User: The target is a bacterial nucleotidyltransferase substrate binding protein of the HI0074 family: MKRFKQIASDYKRAYERLKEAADTAKTTLEIDGTIQRFEFTFELSWKLIKAYLEKEGIICNSPRKCFKEAYKLGIIENEDTWLEMIDDRNLTVHTYDDKTSRAIFDRIKDHYVIELKKLLELDG

The starting nanobody is: EVQLVESGGGQVETGGSLRLSCQASGSTSSINAEAWFRQRPGKEREFVATIFVKSGFTTYGSSVKGRFTISRDNAKSTVYLQMNSLKPEDTAVYYCYADWNGRDSWGQGTQVTVSS

Here is the predicted structure of the unmutated complex.
Amino acid sequence: MKRFKQIASDYKRAYERLKEAADTAKTTLEIDGTIQRFEFTFELSWKLIKAYLEKEGIICNSPRKCFKEAYKLGIIENEDTWLEMIDDRNLTVHTYDDKTSRAIFDRIKDHYVIELKKLLELDG
Amino acid sequence: EVQLVESGGGQVETGGSLRLSCQASGSTSSINAEAWFRQRPGKEREFVATIFVKSGFTTYGSSVKGRFTISRDNAKSTVYLQMNSLKPEDTAVYYCYADWNGRDSWGQGTQVTVSS
């Protein structure tokens, strides 16, 4: 499927850039950059799941729906972590302070990059 | 409507094997995927295995990969879970699940008990 393969290629690049930033970020600017890469990788993650499921005849039209379906069908294992990513992604679209940025960054580094990596194995 | 009925549960010794069946009825041509979940004592329901009807692609939970095999007889609308090398931690109620036209159907569950 051309659409799935294009999204998968974009996702792999986005994930790699996110992982690099999460591993190396030290300054406030670098932390903000990591969060921005998380936003982009997150958007691609549920769109990748959506494209995969559509090939199998299964429709999901929101991050929450797609992650719940993905869990029920074994594409992802840690449903709670994926739903938590939705909450943090929503926080990133609003103005927030350095404490909130640090907390989001820590969750990205410690929990989210691990889960996001698992989608690299999704095969079309 | 899709209805699911599990069977094949029971008691088995560690290292043994068991085969679960899940018979679908009703609007079975609308089923996109079928899966097995389990609920271990005191735990949340967890994913075991999925088979996608159109592609035949299968996925497995990390704790059962290599030991369990999901398969489907499309003509009978029946999905199977072959459970080998069973461990006491596999003791659970096993539930069949189906996605059909974006809807969820769950079976009643069948008990599997693995004795040490």

How does it sit?

Reply: All structures and binding effects here are computed, not measured. With each chain numbered sequentially, the nanobody's CDR2 and nearby framework cover the target's helical Tyr52, Glu56, Lys72 and Leu73. CDR1 meets the loop at target Gly57 and Ile58, while CDR3 lies near target Glu69 and Lys72.

User: Binder Asn32 hydrogen-bonds to the target's Gly57 backbone and touches Ile58. Binder Asp99 also touches Ile58, near the like-charged Glu69. Is N32Y/D99F enhancing, neutral or detrimental?

Reply: Strongly detrimental, by prediction, with no reliable pose. Two aromatic rings may crowd target Ile58, but neither mutation can be blamed individually.

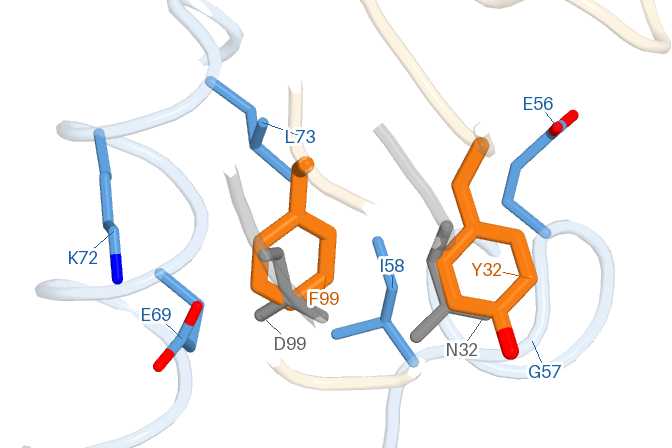
N32Y/D99F near target Gly57, Ile58 and Glu69, with old side chains gray, new ones orange and target residues blue. Throughout, dashed lines are the polar contacts of just the one model drawn; a bond that most other predictions lack is treated as absent in the text.

User: Binder Phe52 rests against target Tyr52, Glu56, Ile58 and Leu73, and Asn32 bonds to the Gly57 backbone. Is binding worse or better with N32G/F52Y?

Reply: Much worse in the model, which cannot place the mutant convincingly. Glycine gives up the amide, and tyrosine may push a hydroxyl into a largely greasy patch.

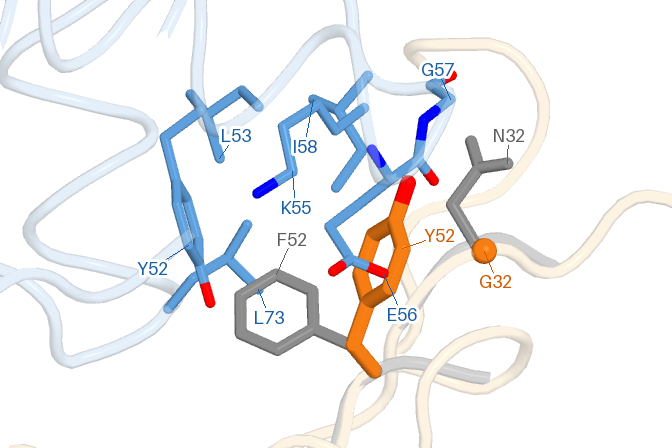
N32G/F52Y laid onto the earlier pose, near target Tyr52, Gly57 and Leu73.

User: Binder Thr50 touches target Leu73 and hydrogen-bonds to its backbone, while binder Asp104 forms a salt bridge with target Lys72. How does T50K/D104W affect the favourability of binding?

Reply: Predicted favourability drops sharply, and the pose is uncertain. Tryptophan cannot keep the salt bridge, and lysine may be too long and charged for the space beside Leu73.

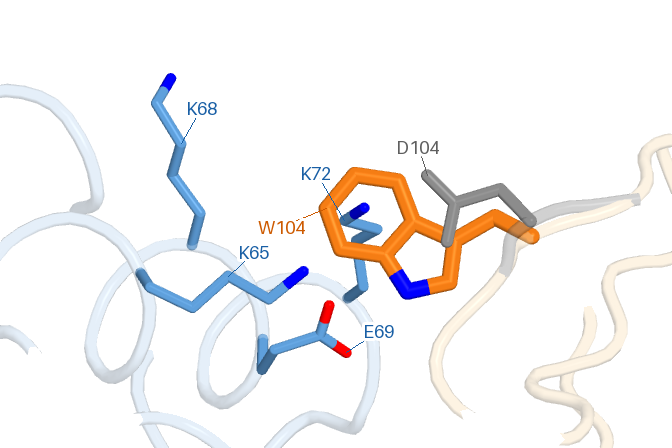
D104W laid onto the earlier pose, near target Glu69 and Lys72.

User: Should F52W/D104Y go into affinity maturation? It replaces the binder's ring beside target Tyr52 and Leu73, and its acid facing Lys72.

Reply: No; it is predicted to undermine binding severely, leaving no trustworthy pose. The larger ring, the missing charge or both could be responsible.

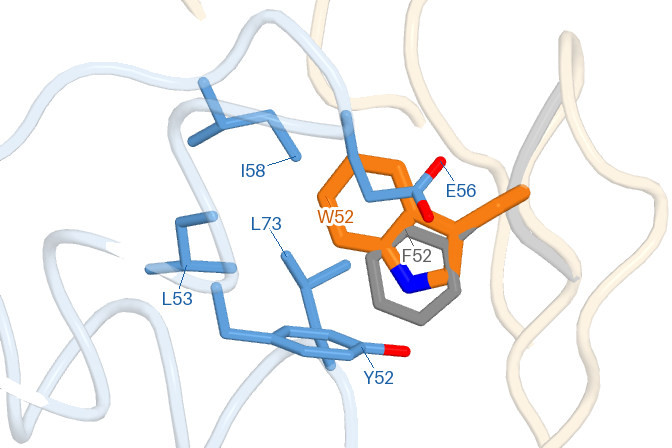
F52W laid onto the earlier pose, near target Tyr52, Glu56 and Leu73.

User: Binder Thr59 hydrogen-bonds to the target's Leu73 backbone. Does T59S gain or lose affinity?

Reply: Neither; predicted affinity is about the same. Ser59 only grazes target Gly74, but binder Ala33 now reaches Leu73, perhaps compensating. The starting design remains the incumbent.

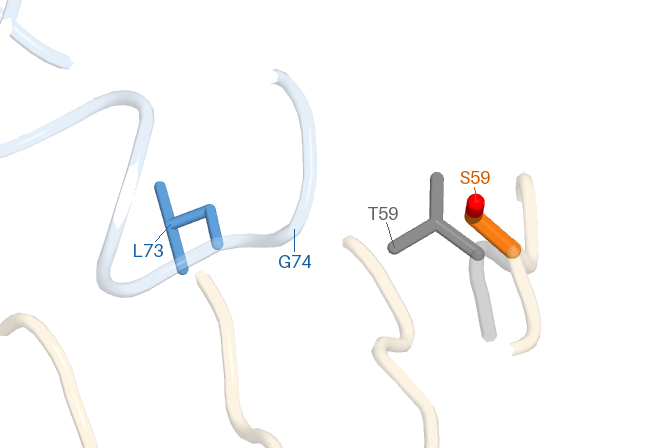
T59S beside target Leu73 and Gly74.

User: Binder Asn32 bonds to the target's Gly57 backbone, and Asp99 sits by target Ile58 and Glu69. How would you classify N32R/D99R?

Reply: Enhancing, by prediction, so this mutant becomes the incumbent. Arg32 loses the hydrogen bond but still touches Gly57 and Ile58. Arg99 keeps Ile58 and forms a salt bridge with Glu69, and binder Phe57 reaches target Leu122. Turning repulsion into attraction is a plausible reason, though the two mutations come together.

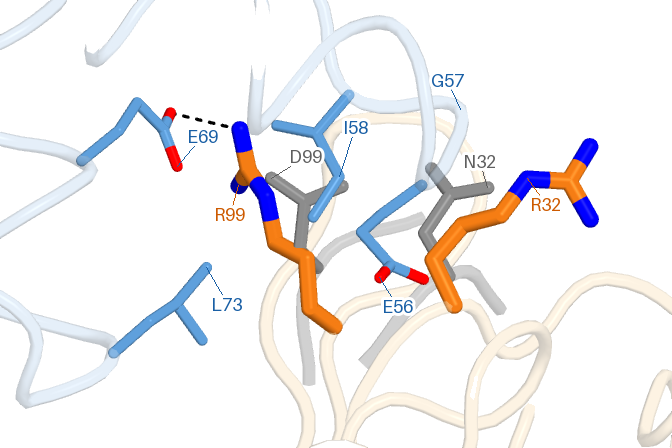
N32R/D99R near target Gly57, Ile58 and Glu69.

User: In the incumbent, binder Phe52 contacts target Tyr52, Glu56, Leu73 and Ile75, and Arg99 pairs with target Glu69. Is binding worse or better with F52V/R99Q?

Reply: Far worse, the model says, with no dependable pose. Valine probably underfills the ring's space, and neutral glutamine cannot make the salt bridge.

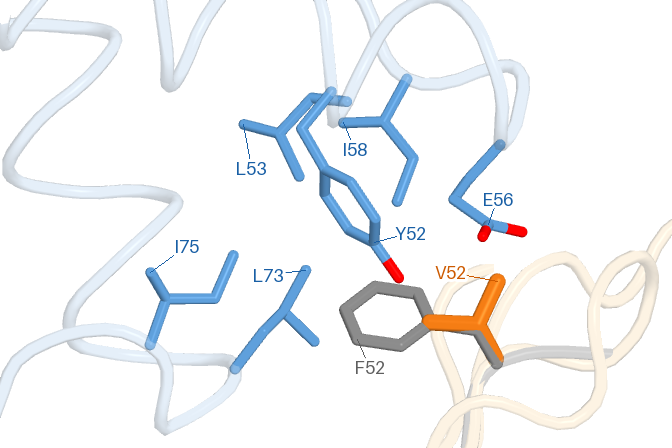
F52V laid onto the earlier pose, near target Tyr52, Leu73 and Ile75.

User: Binder Ser55 hydrogen-bonds to target Glu56 through both backbone and side chain. What does S55T do to the favourability of binding?

Reply: It goes down steeply in the prediction. Thr55 touches Glu56 and keeps the side-chain bond, but loses the backbone one. Binder Phe57 reaches target Asp123, and Arg99 comes near the like-charged target Lys72. The branched side chain may distort this CDR2 turn.

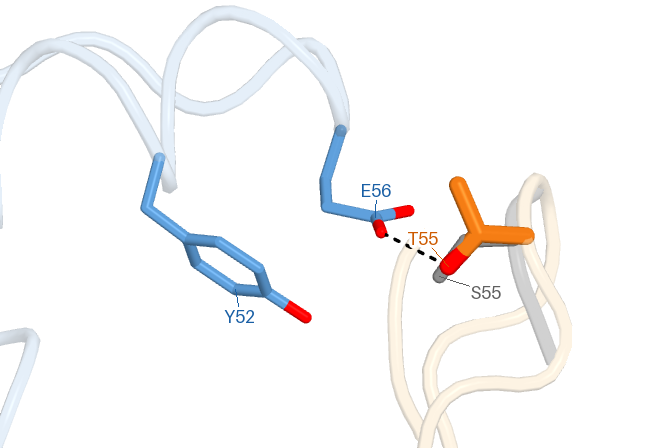
S55T beside target Tyr52 and Glu56.

User: Should F52K go into maturation? The binder's ring there lies among target Tyr52, Glu56, Leu73 and Ile75.

Reply: No; predicted binding suffers badly, and no convincing pose emerges. As a lone mutation, it shows that this position matters. Even with Glu56 nearby, a flexible, charged chain seems a poor substitute for a flat hydrophobic ring.

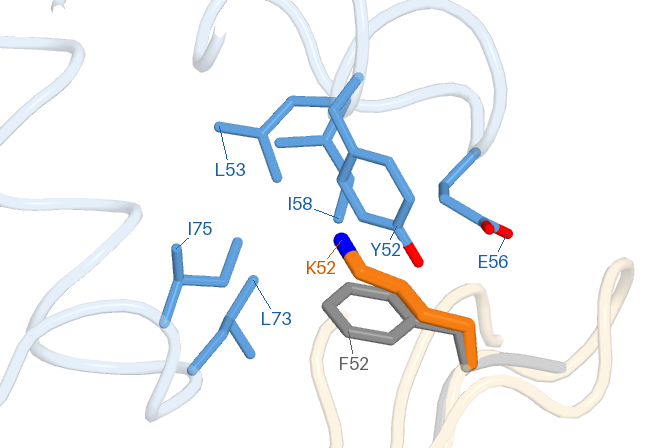
F52K laid onto the earlier pose, near target Tyr52, Glu56 and Leu73.

User: Binder Thr50 and Phe52 both touch target Leu73, with Thr50 bonding to its backbone. Does T50F/F52V gain or lose affinity?

Reply: It is predicted to lose a great deal, and its placement is unresolved. Moving the ring to position 50 removes a hydrogen-bonding hydroxyl and probably leaves a gap at 52.

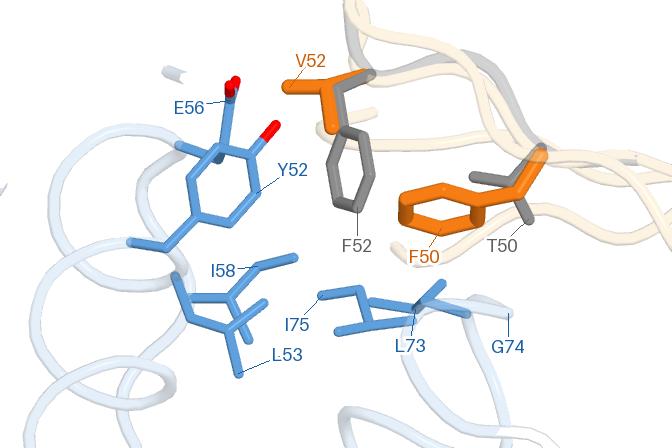
T50F/F52V laid onto the earlier pose, near target Tyr52, Leu73 and Gly74.

User: Binder Ser55 bonds to target Glu56, and binder Tyr97 leans against target Lys72. Is S55F/Y97R enhancing, neutral or detrimental?

Reply: Highly detrimental in the model, without a credible pose. Phenylalanine may be too bulky for the turn, and arginine would bring positive charge up to Lys72.

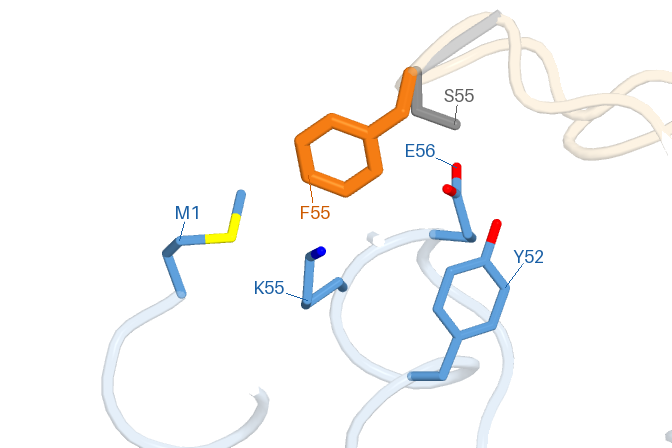
S55F laid onto the earlier pose, near target Tyr52, Lys55 and Glu56.

User: Binder Phe52 and Phe57 share target Tyr52, with Phe57 also touching Leu122. Is binding worse or better with F52L/F57W?

Reply: Predicted binding is much worse, and the pose is unreliable. Shrinking one residue while enlarging the other may spoil their joint fit around the target's tyrosine.

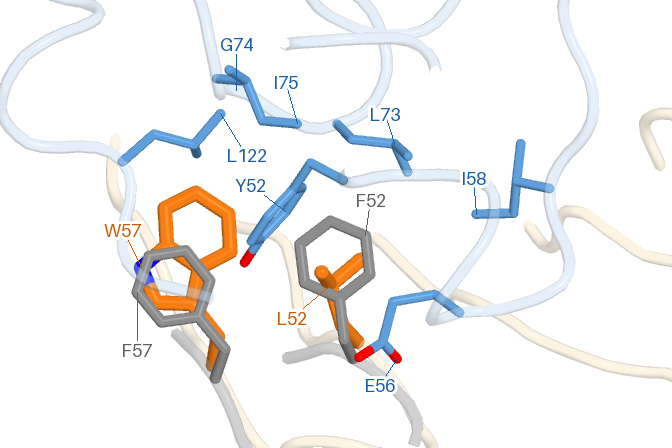
F52L/F57W near target Tyr52, Leu73 and Leu122.

User: Binder Asp104 makes the salt bridge to target Lys72. How does D104L affect the favourability of binding?

Reply: It falls a long way in the model. The nanobody adopts a different pose, with Leu104 just brushing target Tyr52 and Glu56. Together with the tryptophan and tyrosine mutants, this suggests that the acid helps fix the binder's orientation.

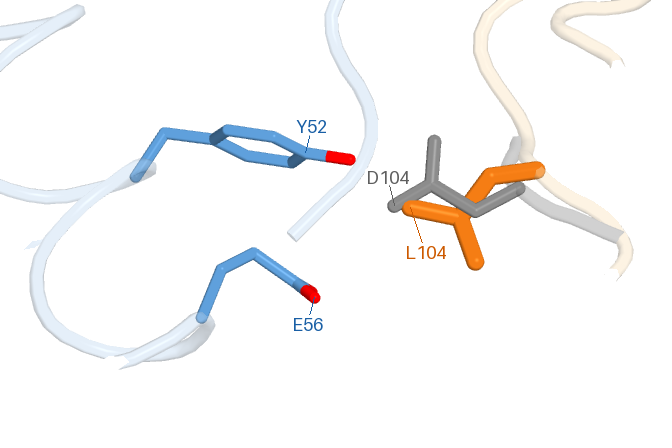
D104L near target Tyr52 and Glu56, with the old binder laid onto the new pose.

User: Should F52L/R99V go into maturation? Binder Phe52 spans target Tyr52, Glu56, Leu73 and Ile75, while Arg99 meets Ile58 and Glu69.

Reply: No; it is expected to weaken binding. Leu52 keeps only target Tyr52 and Glu56, and Val99 keeps Ile58 without the salt bridge. Binder Ala33 gains target Leu73, but Phe57 loses target Tyr52 and Leu122, and Thr59 loses its bond to Leu73. The smaller side chains seem to loosen CDR2 and give up useful charge pairing.

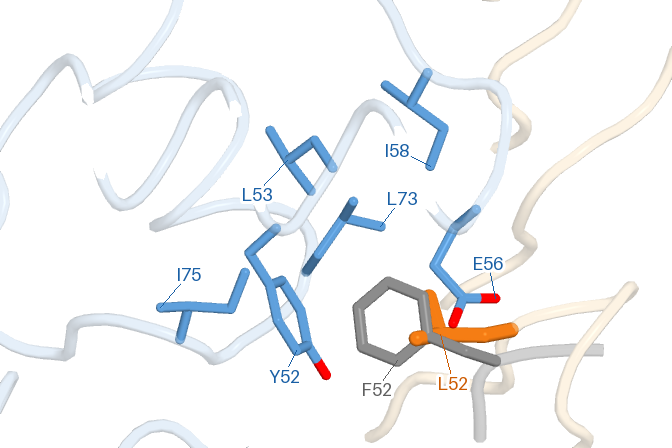
F52L near target Tyr52, Glu56, Leu73 and Ile75.

User: Binder Arg32 lies against target Gly57 and Ile58 without a hydrogen bond. Does R32Q gain or lose affinity?

Reply: It gains predicted affinity and becomes the incumbent, retaining Arg99. Gln32 hydrogen-bonds to the Gly57 backbone and still touches Ile58. Binder Ser55 also bonds to target Tyr52, and Phe57 reaches target Asp123. An amide appears to suit this exposed backbone better than arginine, which hints that Arg99 drove the earlier gain.

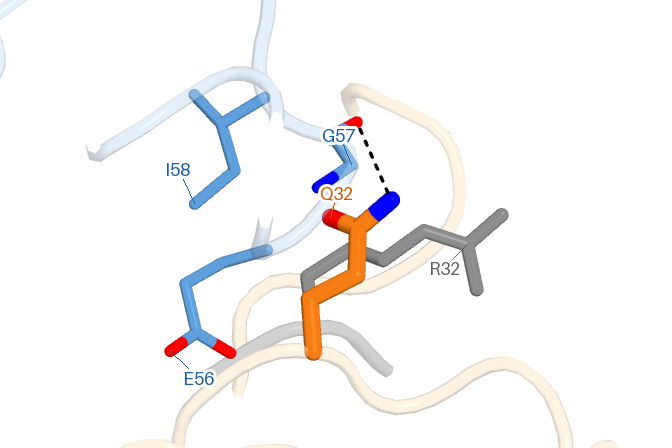
R32Q near target Glu56, Gly57 and Ile58.

User: In this incumbent, binder Thr59 bonds to the target's Leu73 backbone and touches Gly74. How would you classify T59S here?

Reply: Strongly detrimental, by prediction. Ser59 bonds to the Gly74 backbone instead, while binder Phe37, Phe47 and Phe57 lose target Lys72, Leu73 and Asp123, respectively. Threonine's methyl may help seat this face, but the same mutation is neutral in the starting design, so its value seems to depend on the background.

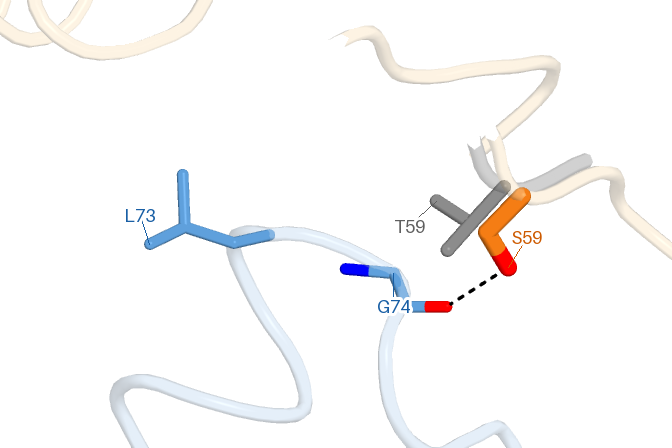
T59S next to target Leu73 and Gly74.

User: Binder Phe57 touches target Tyr52, Leu122 and Asp123, and binder Tyr97 touches target Lys72. Is binding worse or better with F57Y/Y97F?

Reply: Better in the model, making this mutant the incumbent. Both new rings keep the same partners, so the contacts do not explain the gain, and neither mutation can take sole credit.

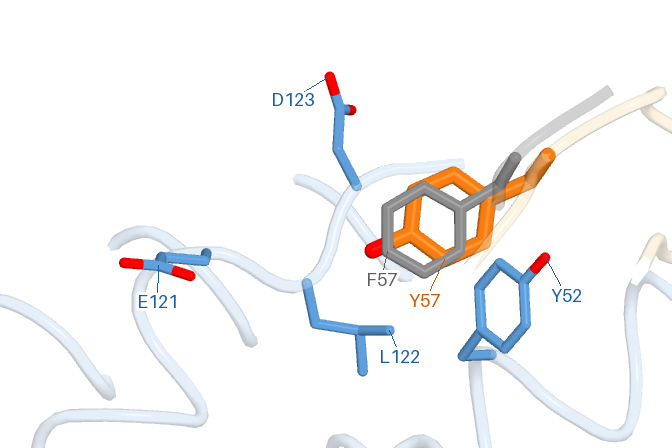
F57Y near target Tyr52, Leu122 and Asp123.

User: Binder Gln32 bonds to the target's Gly57 backbone and touches Ile58, while Ser55 bonds to target Glu56. How does Q32N/S55G affect the favourability of binding?

Reply: It goes up in the prediction, and both mutations are kept. Asn32 bonds to the Glu56 backbone and still touches Ile58, while Gly55 bonds to Glu56 through its own backbone. Binder Thr59 shifts its bond from target Leu73 to Gly74, and binder Trp106 reaches target Lys72. Glycine may ease the turn, consistent with the poorer threonine and phenylalanine mutants, though its contribution is not isolated.

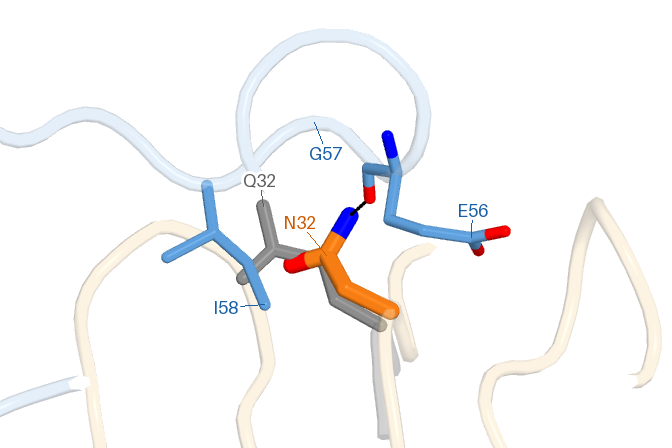
Q32N near target Glu56, Gly57 and Ile58.

User: Which design comes out best overall?

Reply: The incumbent after Q32N/S55G: EVQLVESGGGQVETGGSLRLSCQASGSTSSINAEAWFRQRPGKEREFVATIFVKGGYTTYGSSVKGRFTISRDNAKSTVYLQMNSLKPEDTAVYYCFARWNGRDSWGQGTQVTVSS

It differs from the start by S55G/F57Y/Y97F/D99R, with position 32 back to asparagine. It is predicted to bind far better than the start, and its modelled interface is confident.

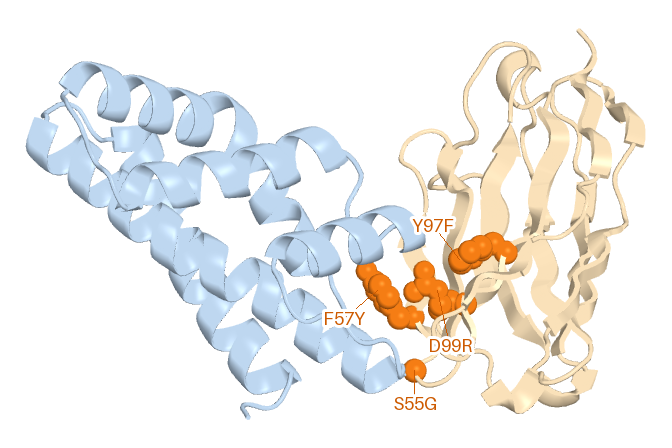
The final complex, with the target pale blue, the binder pale orange and side chains that differ from the start as orange spheres.

User: What does this target want from a binder?

Reply: The predictions favor phenylalanine at binder position 52, nestled among target Tyr52, Leu53, Glu56, Leu73 and Ile75. Every mutant replacing it fares worse, although only lysine is tried alone. Other aromatics surround it: binder Tyr57 against target Tyr52, Leu122 and Asp123, Phe47 against Leu73 and Gly74, and Phe37, Phe97 and Trp106 along Lys72.

They also favor complementary charges in CDR3, with Arg99 facing target Glu69 and Asp104 facing target Lys72. The target's exposed backbone suits modest polar side chains: an amide at binder 32 near Glu56 and Gly57, and threonines at 50 and 59 for Leu73 and Gly74. Binder position 55 does best small, with its backbone free to bond to Glu56.

The changes to avoid, on these predictions, are replacing Phe52, removing either salt bridge, adding branching or bulk at 55, and assuming that a mutation tolerated in one background, such as T59S, stays harmless in another.